Fitting a Nanobody to a RelE/ParE Family Toxin

A surface that mixes charged side chains, hydrophobic groups and exposed backbone poses a chemical problem: a binder must cover the nonpolar parts while compensating each polar group for the water it displaces. The site considered here, formed mainly by helices and strands of a RelE/ParE family toxin from a type II toxin-antitoxin system of Hyphomicrobiales, was such a surface. All structures and effects on binding were predicted by computation, and none was measured.

The target sequence was: MECRIVFHAKAEAELEQLYEDIAERASPAVAWNFVVGIRDHCLGLSTFPQRGTERVEIMPGLRIIGYRRAVSIVFAVDGERVLILGIFYAGRNITPELLEERL

The starting nanobody was: DVQLVESGGGLVQPGGSLRLSCAASGFLRNLQAEGWFRQAPGKEREFIGAIRLEDGETYYAISERGRFTISRDNSKNTLYLQMNSLRPEDTAVYYCAAAYLGGSLYRRPEFWDYWGQGTLVTVSS

Predicted complex (target, then binder):
Amino acid sequence: MECRIVFHAKAEAELEQLYEDIAERASPAVAWNFVVGIRDHCLGLSTFPQRGTERVEIMPGLRIIGYRRAVSIVFAVDGERVLILGIFYAGRNITPELLEERL
Amino acid sequence: DVQLVESGGGLVQPGGSLRLSCAASGFLRNLQAEGWFRQAPGKEREFIGAIRLEDGETYYAISERGRFTISRDNSKNTLYLQMNSLRPEDTAVYYCAAAYLGGSLYRRPEFWDYWGQGTLVTVSS
């Protein structure tokens, strides 16, 4: 069974900010390659949505996977849907307050 | 392997209206956005607007506010562009596009994964 991948609007905004940050520091091409890598990593959850570490201490059902040790992708599985809740730099403290309005 | 086919282009008088359609087919799962661009001769491809597929929220280039409306028939996987009060400077090839990412990155053509072949709109008396 394959899940549909849906990005929360705030996760989209976080990807946009990540693009702008990398484009400024390196180049648009580097930024786009990095963002596409994150997107493809998220799309891969459609067949294997139970990847990553469940972080019940933050919220029940919340899962986190890393991308290139630089970015954390926060998501939840809702029936046949994987909702990408947030995209954060690795090391960011991910709290319930950061995510509670996204579910 | 998404295909997008535009239709509805043609010759229209200044002040007239035209509705463009874009039928999407293929593997549409996981698309996040669909949108419209146009390209006048000798100019770069210009963003018109987009729709976020999850919730139907629409976004427009500031210069196109009020004259152009984007809508979608989800049962037919068809995107529409309603254009009113057309002017000769609206003459262009109109393209629909689809993407796996949404957000304000829509403004840049390179962020769109699939493109239709375009439909010509000519506004002339």

Residues were numbered sequentially along each chain, without an antibody numbering scheme. Each candidate was made by mutating the reference, meaning the best nanobody so far, and was then compared with it.

The first candidate had phenylalanine in place of Tyr100, a residue of the CDR3 loop that lay against the target's Arg39 and Leu43. The mutation was predicted to be harmful. The new ring kept Leu43 but lost Arg39, suggesting that the hydroxyl helped hold the ring beside the charged arginine.

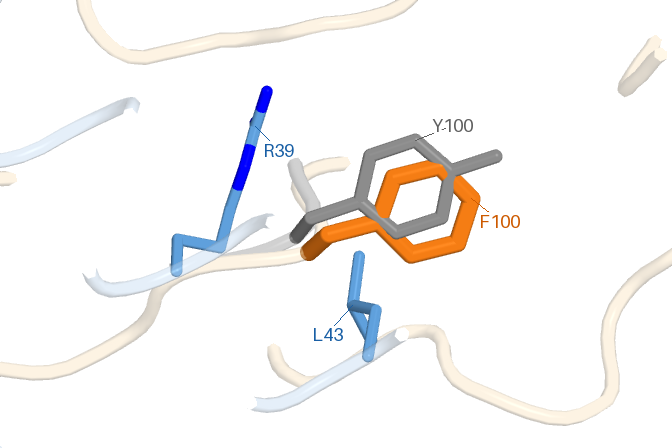
Phenylalanine (orange) in place of Tyr100 (gray), with target residues Arg39 and Leu43 (blue). Only one of the repeated predictions is pictured each time, with dashes for its possible hydrogen bonds; the description keeps to bonds found in a majority of the models.

Next came glycine in place of Ser104 and glutamine in place of Glu110, both in CDR3. The serine had hydrogen-bonded to the target's Glu16, and the glutamate had grazed its Trp32. The modelled interface improved, and this candidate became the reference. Gly104 bonded to target Glu16 through its backbone, while Gln110 settled against target Trp32. A more flexible loop or a neutral amide beside the indole ring could each have helped, but their effects were not separated.

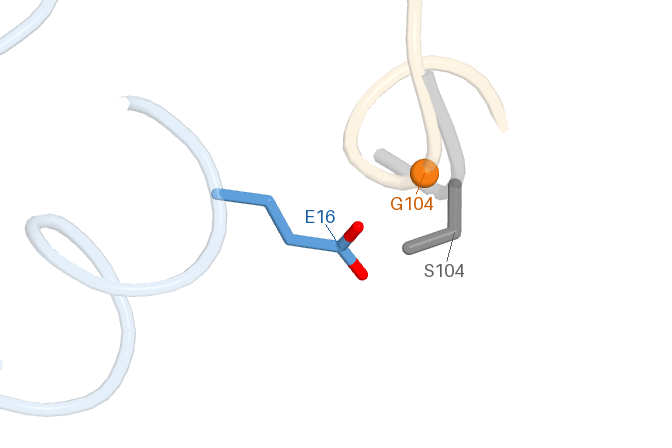
Glycine in place of Ser104, with target Glu16.

Lysine was then put in place of Gln110, which rested on the target's Trp32. Predicted binding was essentially unchanged, so glutamine stayed. Lysine lay against the same ring, probably because either residue could supply methylene groups for the contact.

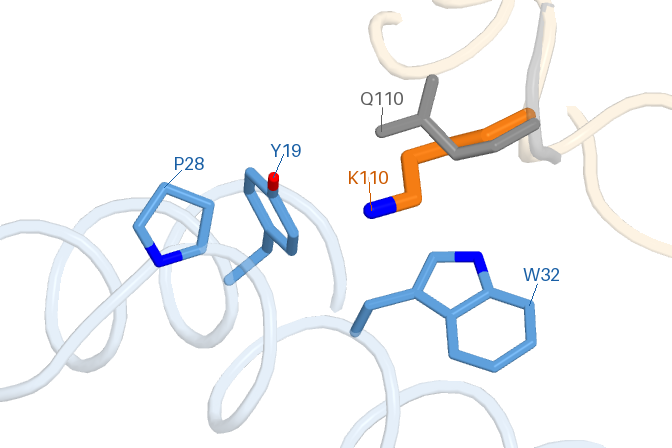
Lysine in place of Gln110, with target Tyr19, Pro28 and Trp32.

Another candidate combined isoleucine in place of Gln32, in CDR1, with phenylalanine in place of Arg108, in CDR3. The glutamine had hydrogen-bonded to the target backbone at Ile5 and Phe7 and leaned on Phe7; the arginine had touched target Tyr19 and formed a salt bridge with target Glu20. By the model, this candidate was less likely to bind. Ile32 found no lasting partner, Phe108 met the target's Tyr19 and Trp32, and the nanobody shifted, gaining CDR3 contacts while its Arg29 and Asn30 lost contacts with the target strand. Hydrophobic contact apparently could not repay the lost polar bonds, although neither mutation could be blamed alone.

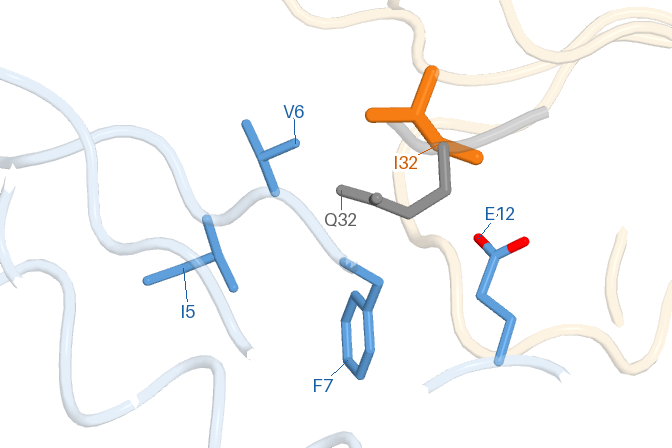
Isoleucine in place of Gln32, with target Ile5, Val6, Phe7 and Glu12.

Valine in place of Leu105 shortened a CDR3 side chain that lay across Glu16 and Tyr19 on a target helix. The predicted loss was large. Valine touched only Glu16, and the binder's backbone bond from Gly104 to target Glu16 gave way to one from Gly103 to target Glu12. Valine, which branches close to the backbone, probably could not reach the tyrosine.

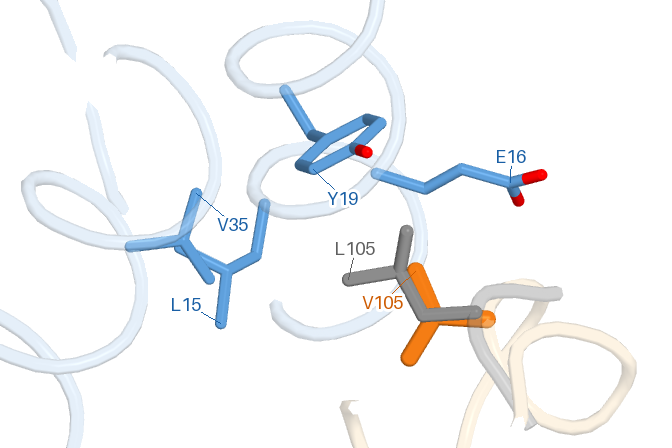
Valine in place of Leu105, with target Leu15, Glu16, Tyr19 and Val35.

Tyrosine in place of Leu105 brought a larger side chain to the same target residues, Glu16 and Tyr19. It was expected to reduce affinity, though less severely than valine. The ring met the target's Leu15 and Glu16 but missed Tyr19, and the binder's Gln110 came away from target Trp32. Shape therefore seemed to matter as well as reach.

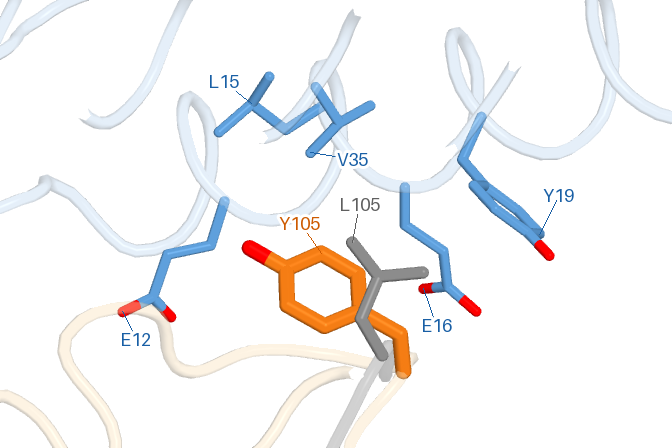
Tyrosine in place of Leu105, with target Glu12, Leu15, Glu16, Tyr19 and Val35.

In CDR1, arginine was introduced in place of Asn30, which hydrogen-bonded to the backbone of target Ile5 and nestled against that residue and target Leu43. The model made this candidate far less likely to bind. It could not be placed reliably on the toxin, so no new contacts could be read. A long, charged side chain plausibly did not fit where a compact amide had approached the backbone.

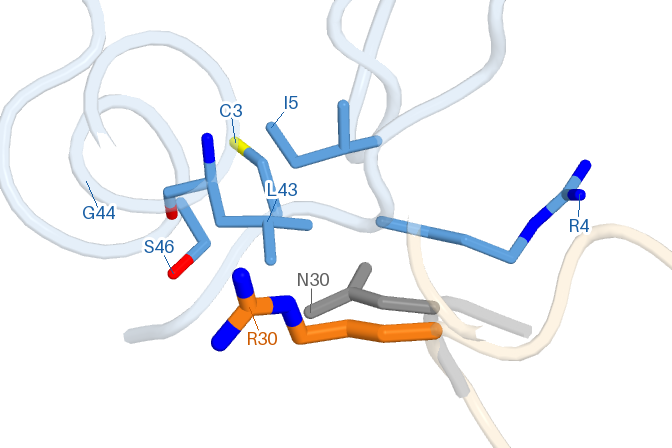
Arginine in place of Asn30, overlaid on the reference pose, with target residues including Arg4, Ile5 and Leu43.

Alanine in place of Tyr106 removed a CDR3 ring that had no persistent contact with the target. The result was a predicted gain, and the mutation was carried forward. Alanine made no steady contact either, but the binder's Leu105 now reached target Leu15, and its Arg108 gained a salt bridge to target Glu16. Meanwhile, its Arg52 left target Ala9 and its Gly104 lost the bond to Glu16. The benefit was presumably indirect, perhaps arising from how the loop settled.

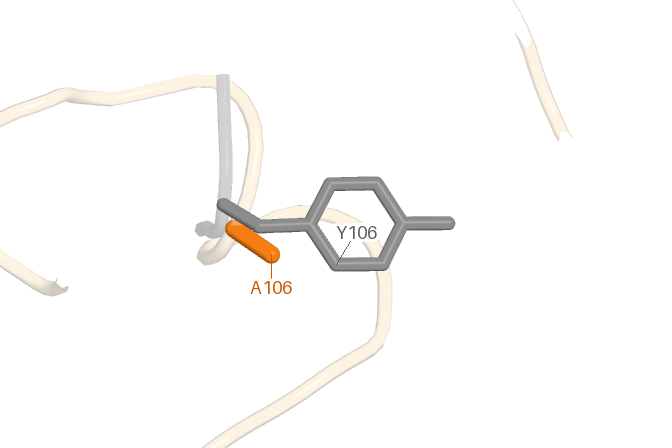
Alanine in place of Tyr106, with no target residue near enough to be drawn.

The following candidate had asparagine in place of Leu105, which by then covered the target's Leu15, Glu16 and Tyr19. The modelled interface deteriorated sharply. Asparagine bonded to the backbone of target Glu12 and still touched Glu16, but gave up Leu15 and Tyr19, while the binder's Arg108 lost its bridge to Glu16. Contacts gained elsewhere did not compensate. Like valine and tyrosine, asparagine missed target Tyr19, which pointed to leucine's fit against that ring as important.

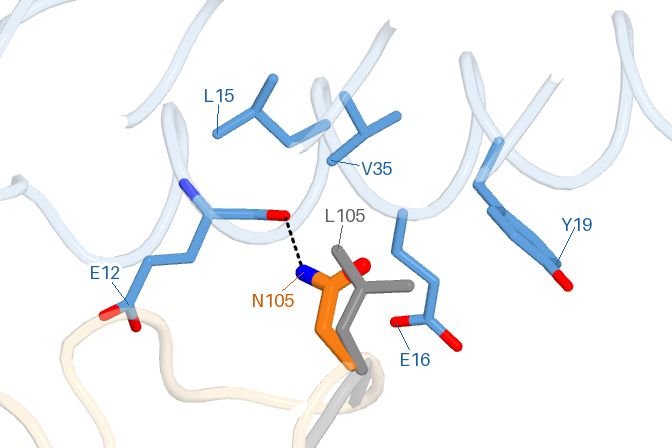
Asparagine in place of Leu105, with target Glu12, Leu15, Glu16, Tyr19 and Val35.

Phenylalanine in place of Gln32 changed the side chain that bonded to the target backbone at Ile5 and Phe7. This was predicted to be very harmful, and no credible arrangement of the complex emerged. Like isoleucine before it, phenylalanine had no amide to offer the strand, a likely reason for the loss.

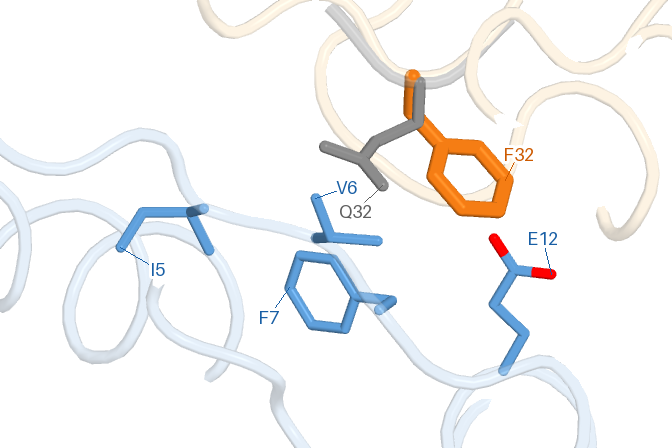
Phenylalanine in place of Gln32, overlaid on the reference pose, with target Ile5, Val6, Phe7 and Glu12.

Methionine in place of Arg52, in CDR2, was paired with tyrosine in place of Leu105. The arginine had bonded to the backbone of target Phe7 and formed a salt bridge with target Glu12, while the leucine had covered the target's Leu15, Glu16 and Tyr19. Expected affinity fell steeply, and the nanobody's position became uncertain. Tyrosine alone had done less damage in an earlier reference, so losing the arginine's polar bonds may have added to the harm.

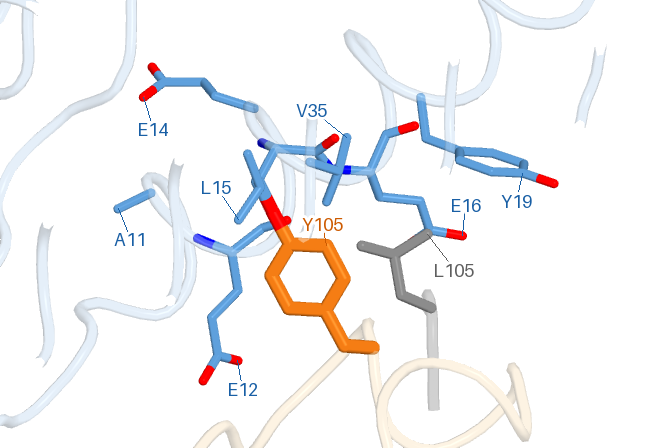
Tyrosine in place of Leu105, with target residues including Leu15, Glu16 and Tyr19.

Aspartate in place of Tyr100 came together with histidine in place of Asp113. Both original CDR3 residues had engaged the target's Arg39, the aspartate through a salt bridge and the tyrosine by lying against it and Leu43. A large predicted loss followed, with no dependable model of the complex. Removing the ring and the salt bridge together probably dismantled this patch, though each mutation's share was unknown.

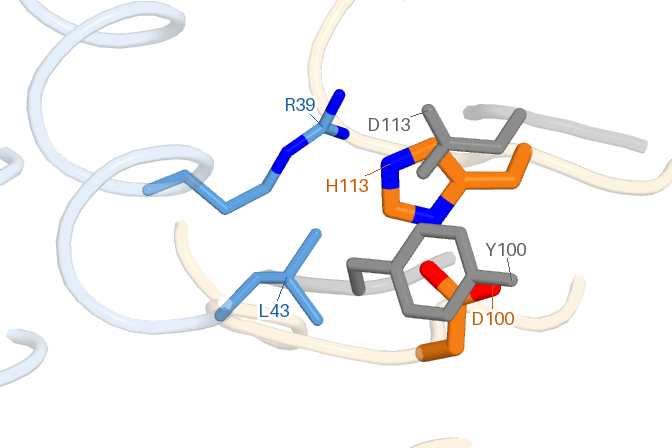
Aspartate in place of Tyr100 and histidine in place of Asp113, with target Arg39 and Leu43.

Methionine in place of Trp112 altered a CDR3 position with no stable hold on the target. It was expected to enhance affinity, and the candidate became the reference. Methionine likewise had no steady partner, and the binder's Arg52 regained contact with target Ala9. That small change did not clearly explain the result.

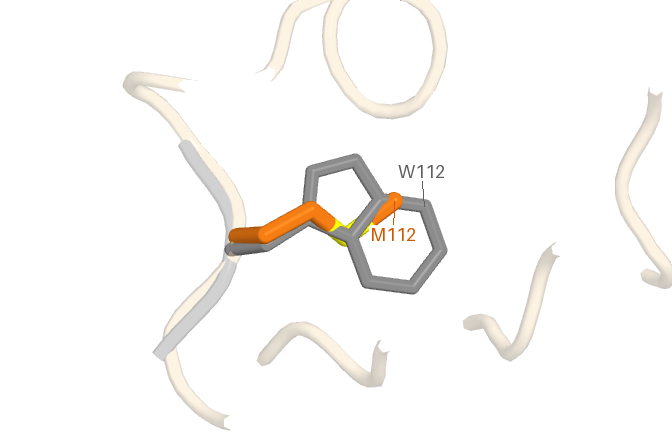
Methionine in place of Trp112, with no target residue near enough to be drawn.

A further candidate carried leucine in place of Arg29, in CDR1, and glycine in place of Gln110. The arginine had rested on target Arg4. In this reference, the glutamine hydrogen-bonded to target Tyr19, lay against target Trp32 and bonded to that tryptophan through its own backbone. The pair was predicted to be harmless but no better, and was not kept. Leu29 still touched target Arg4, Gly110 retained only the backbone bond, and the binder's Arg108 lost its bridge to target Glu16. Neither original side chain seemed essential, unless opposing effects had cancelled.

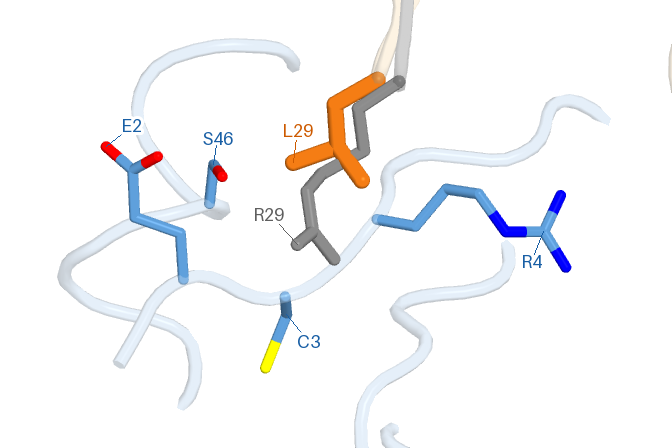
Leucine in place of Arg29, with target Glu2, Cys3, Arg4 and Ser46.

Histidine in place of Arg52 was combined with serine in place of Gly102, in CDR3. The arginine had engaged the target's Phe7 backbone, Ala9 and Glu12, whereas the glycine had only brushed Glu12. The modelled interface deteriorated. His52 scarcely reached target Glu12, although Ser102 bonded to it through the backbone and the binder's Phe111 gained contact with target Val36. These additions probably could not replace a long, positive side chain, but the serine's own effect was not isolated.

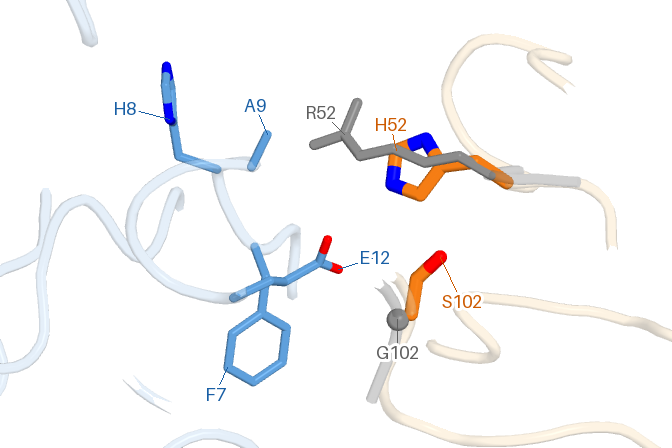
Histidine in place of Arg52 and serine in place of Gly102, with target Phe7, His8, Ala9 and Glu12.

Glutamine was put in place of Leu101, a CDR3 residue seated against the target's Phe7 and Arg39. Binding became much less likely, by the model, which found no convincing placement for the nanobody. Burying a polar amide where leucine had offered hydrocarbon was a plausible cause.

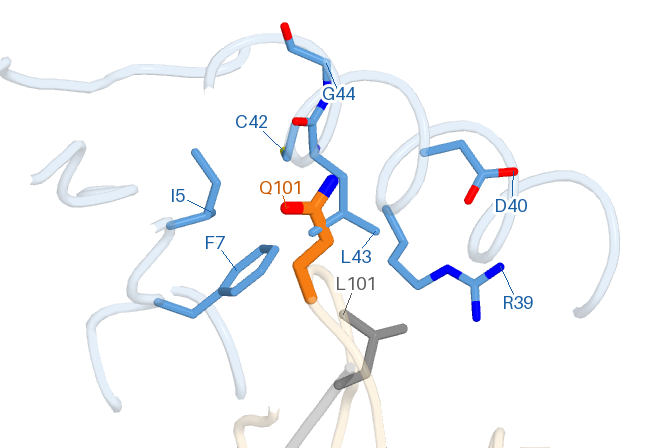
Glutamine in place of Leu101, overlaid on the reference pose, with target residues including Phe7, Arg39 and Leu43.

Phenylalanine in place of Asn30 was accompanied by histidine in place of Gly104. The asparagine had bonded to the backbone of target Ile5 and touched both Ile5 and Leu43, while the glycine had only skimmed target Glu16. The predicted loss was severe, and the complex was too uncertain for contacts to be assigned. As with arginine, a bulky residue at binder position 30 may have disrupted the approach to the strand, but histidine could also have contributed.

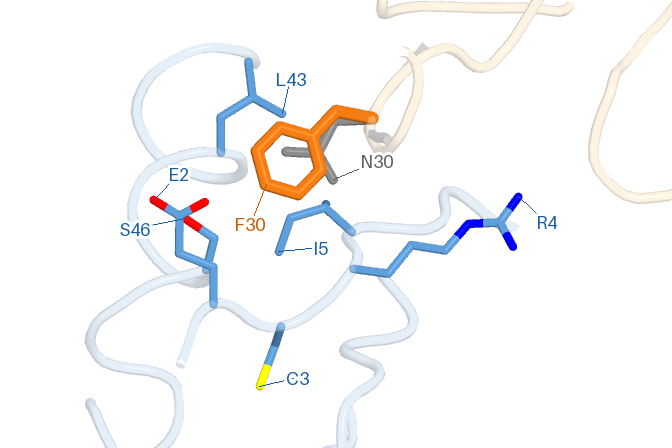
Phenylalanine in place of Asn30, with target residues including Arg4, Ile5 and Leu43.

The best design of the series thus had glycine in place of Ser104, alanine in place of Tyr106, glutamine in place of Glu110 and methionine in place of Trp112. Its interface was modelled with confidence, and it was predicted to be far more likely to bind than the starting nanobody.

Its sequence was: DVQLVESGGGLVQPGGSLRLSCAASGFLRNLQAEGWFRQAPGKEREFIGAIRLEDGETYYAISERGRFTISRDNSKNTLYLQMNSLRPEDTAVYYCAAAYLGGGLARRPQFMDYWGQGTLVTVSS

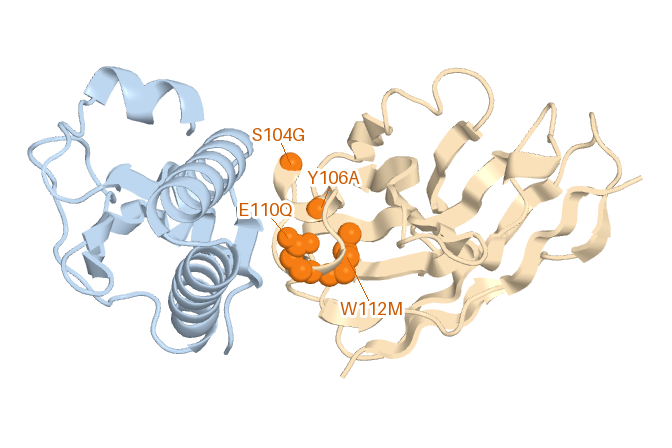
The whole final complex, with the target in pale blue, the binder in pale orange and the side chains that differ from the start as orange spheres.

Overall, the predictions favored a binder that met the target's strand backbone at Ile5 and Phe7 with the amides of Asn30 and Gln32. They favored leucine at binder position 101, against target Phe7, and at 105, against target Leu15 and Tyr19, with tyrosine at 100 beside target Arg39. Complementary charges surrounded these contacts: binder Arg52 with target Glu12, binder Arg108 with target Glu16 and Glu20, and binder Asp113 with target Arg39, although these positions were mutated only alongside others. The binder's Glu54, paired with target Arg4 and Arg81, and its Phe111, against target Tyr19, Trp32 and Val35, belonged to the interface but were never varied.

The predictions allowed latitude at binder positions 29 and 110, and preferred alanine at 106 and methionine at 112 to large aromatics that made no steady contact. They argued against bulky replacements for the strand-binding amides, polar residues at either leucine, a smaller or larger side chain at 105, and combinations that removed the salt bridges.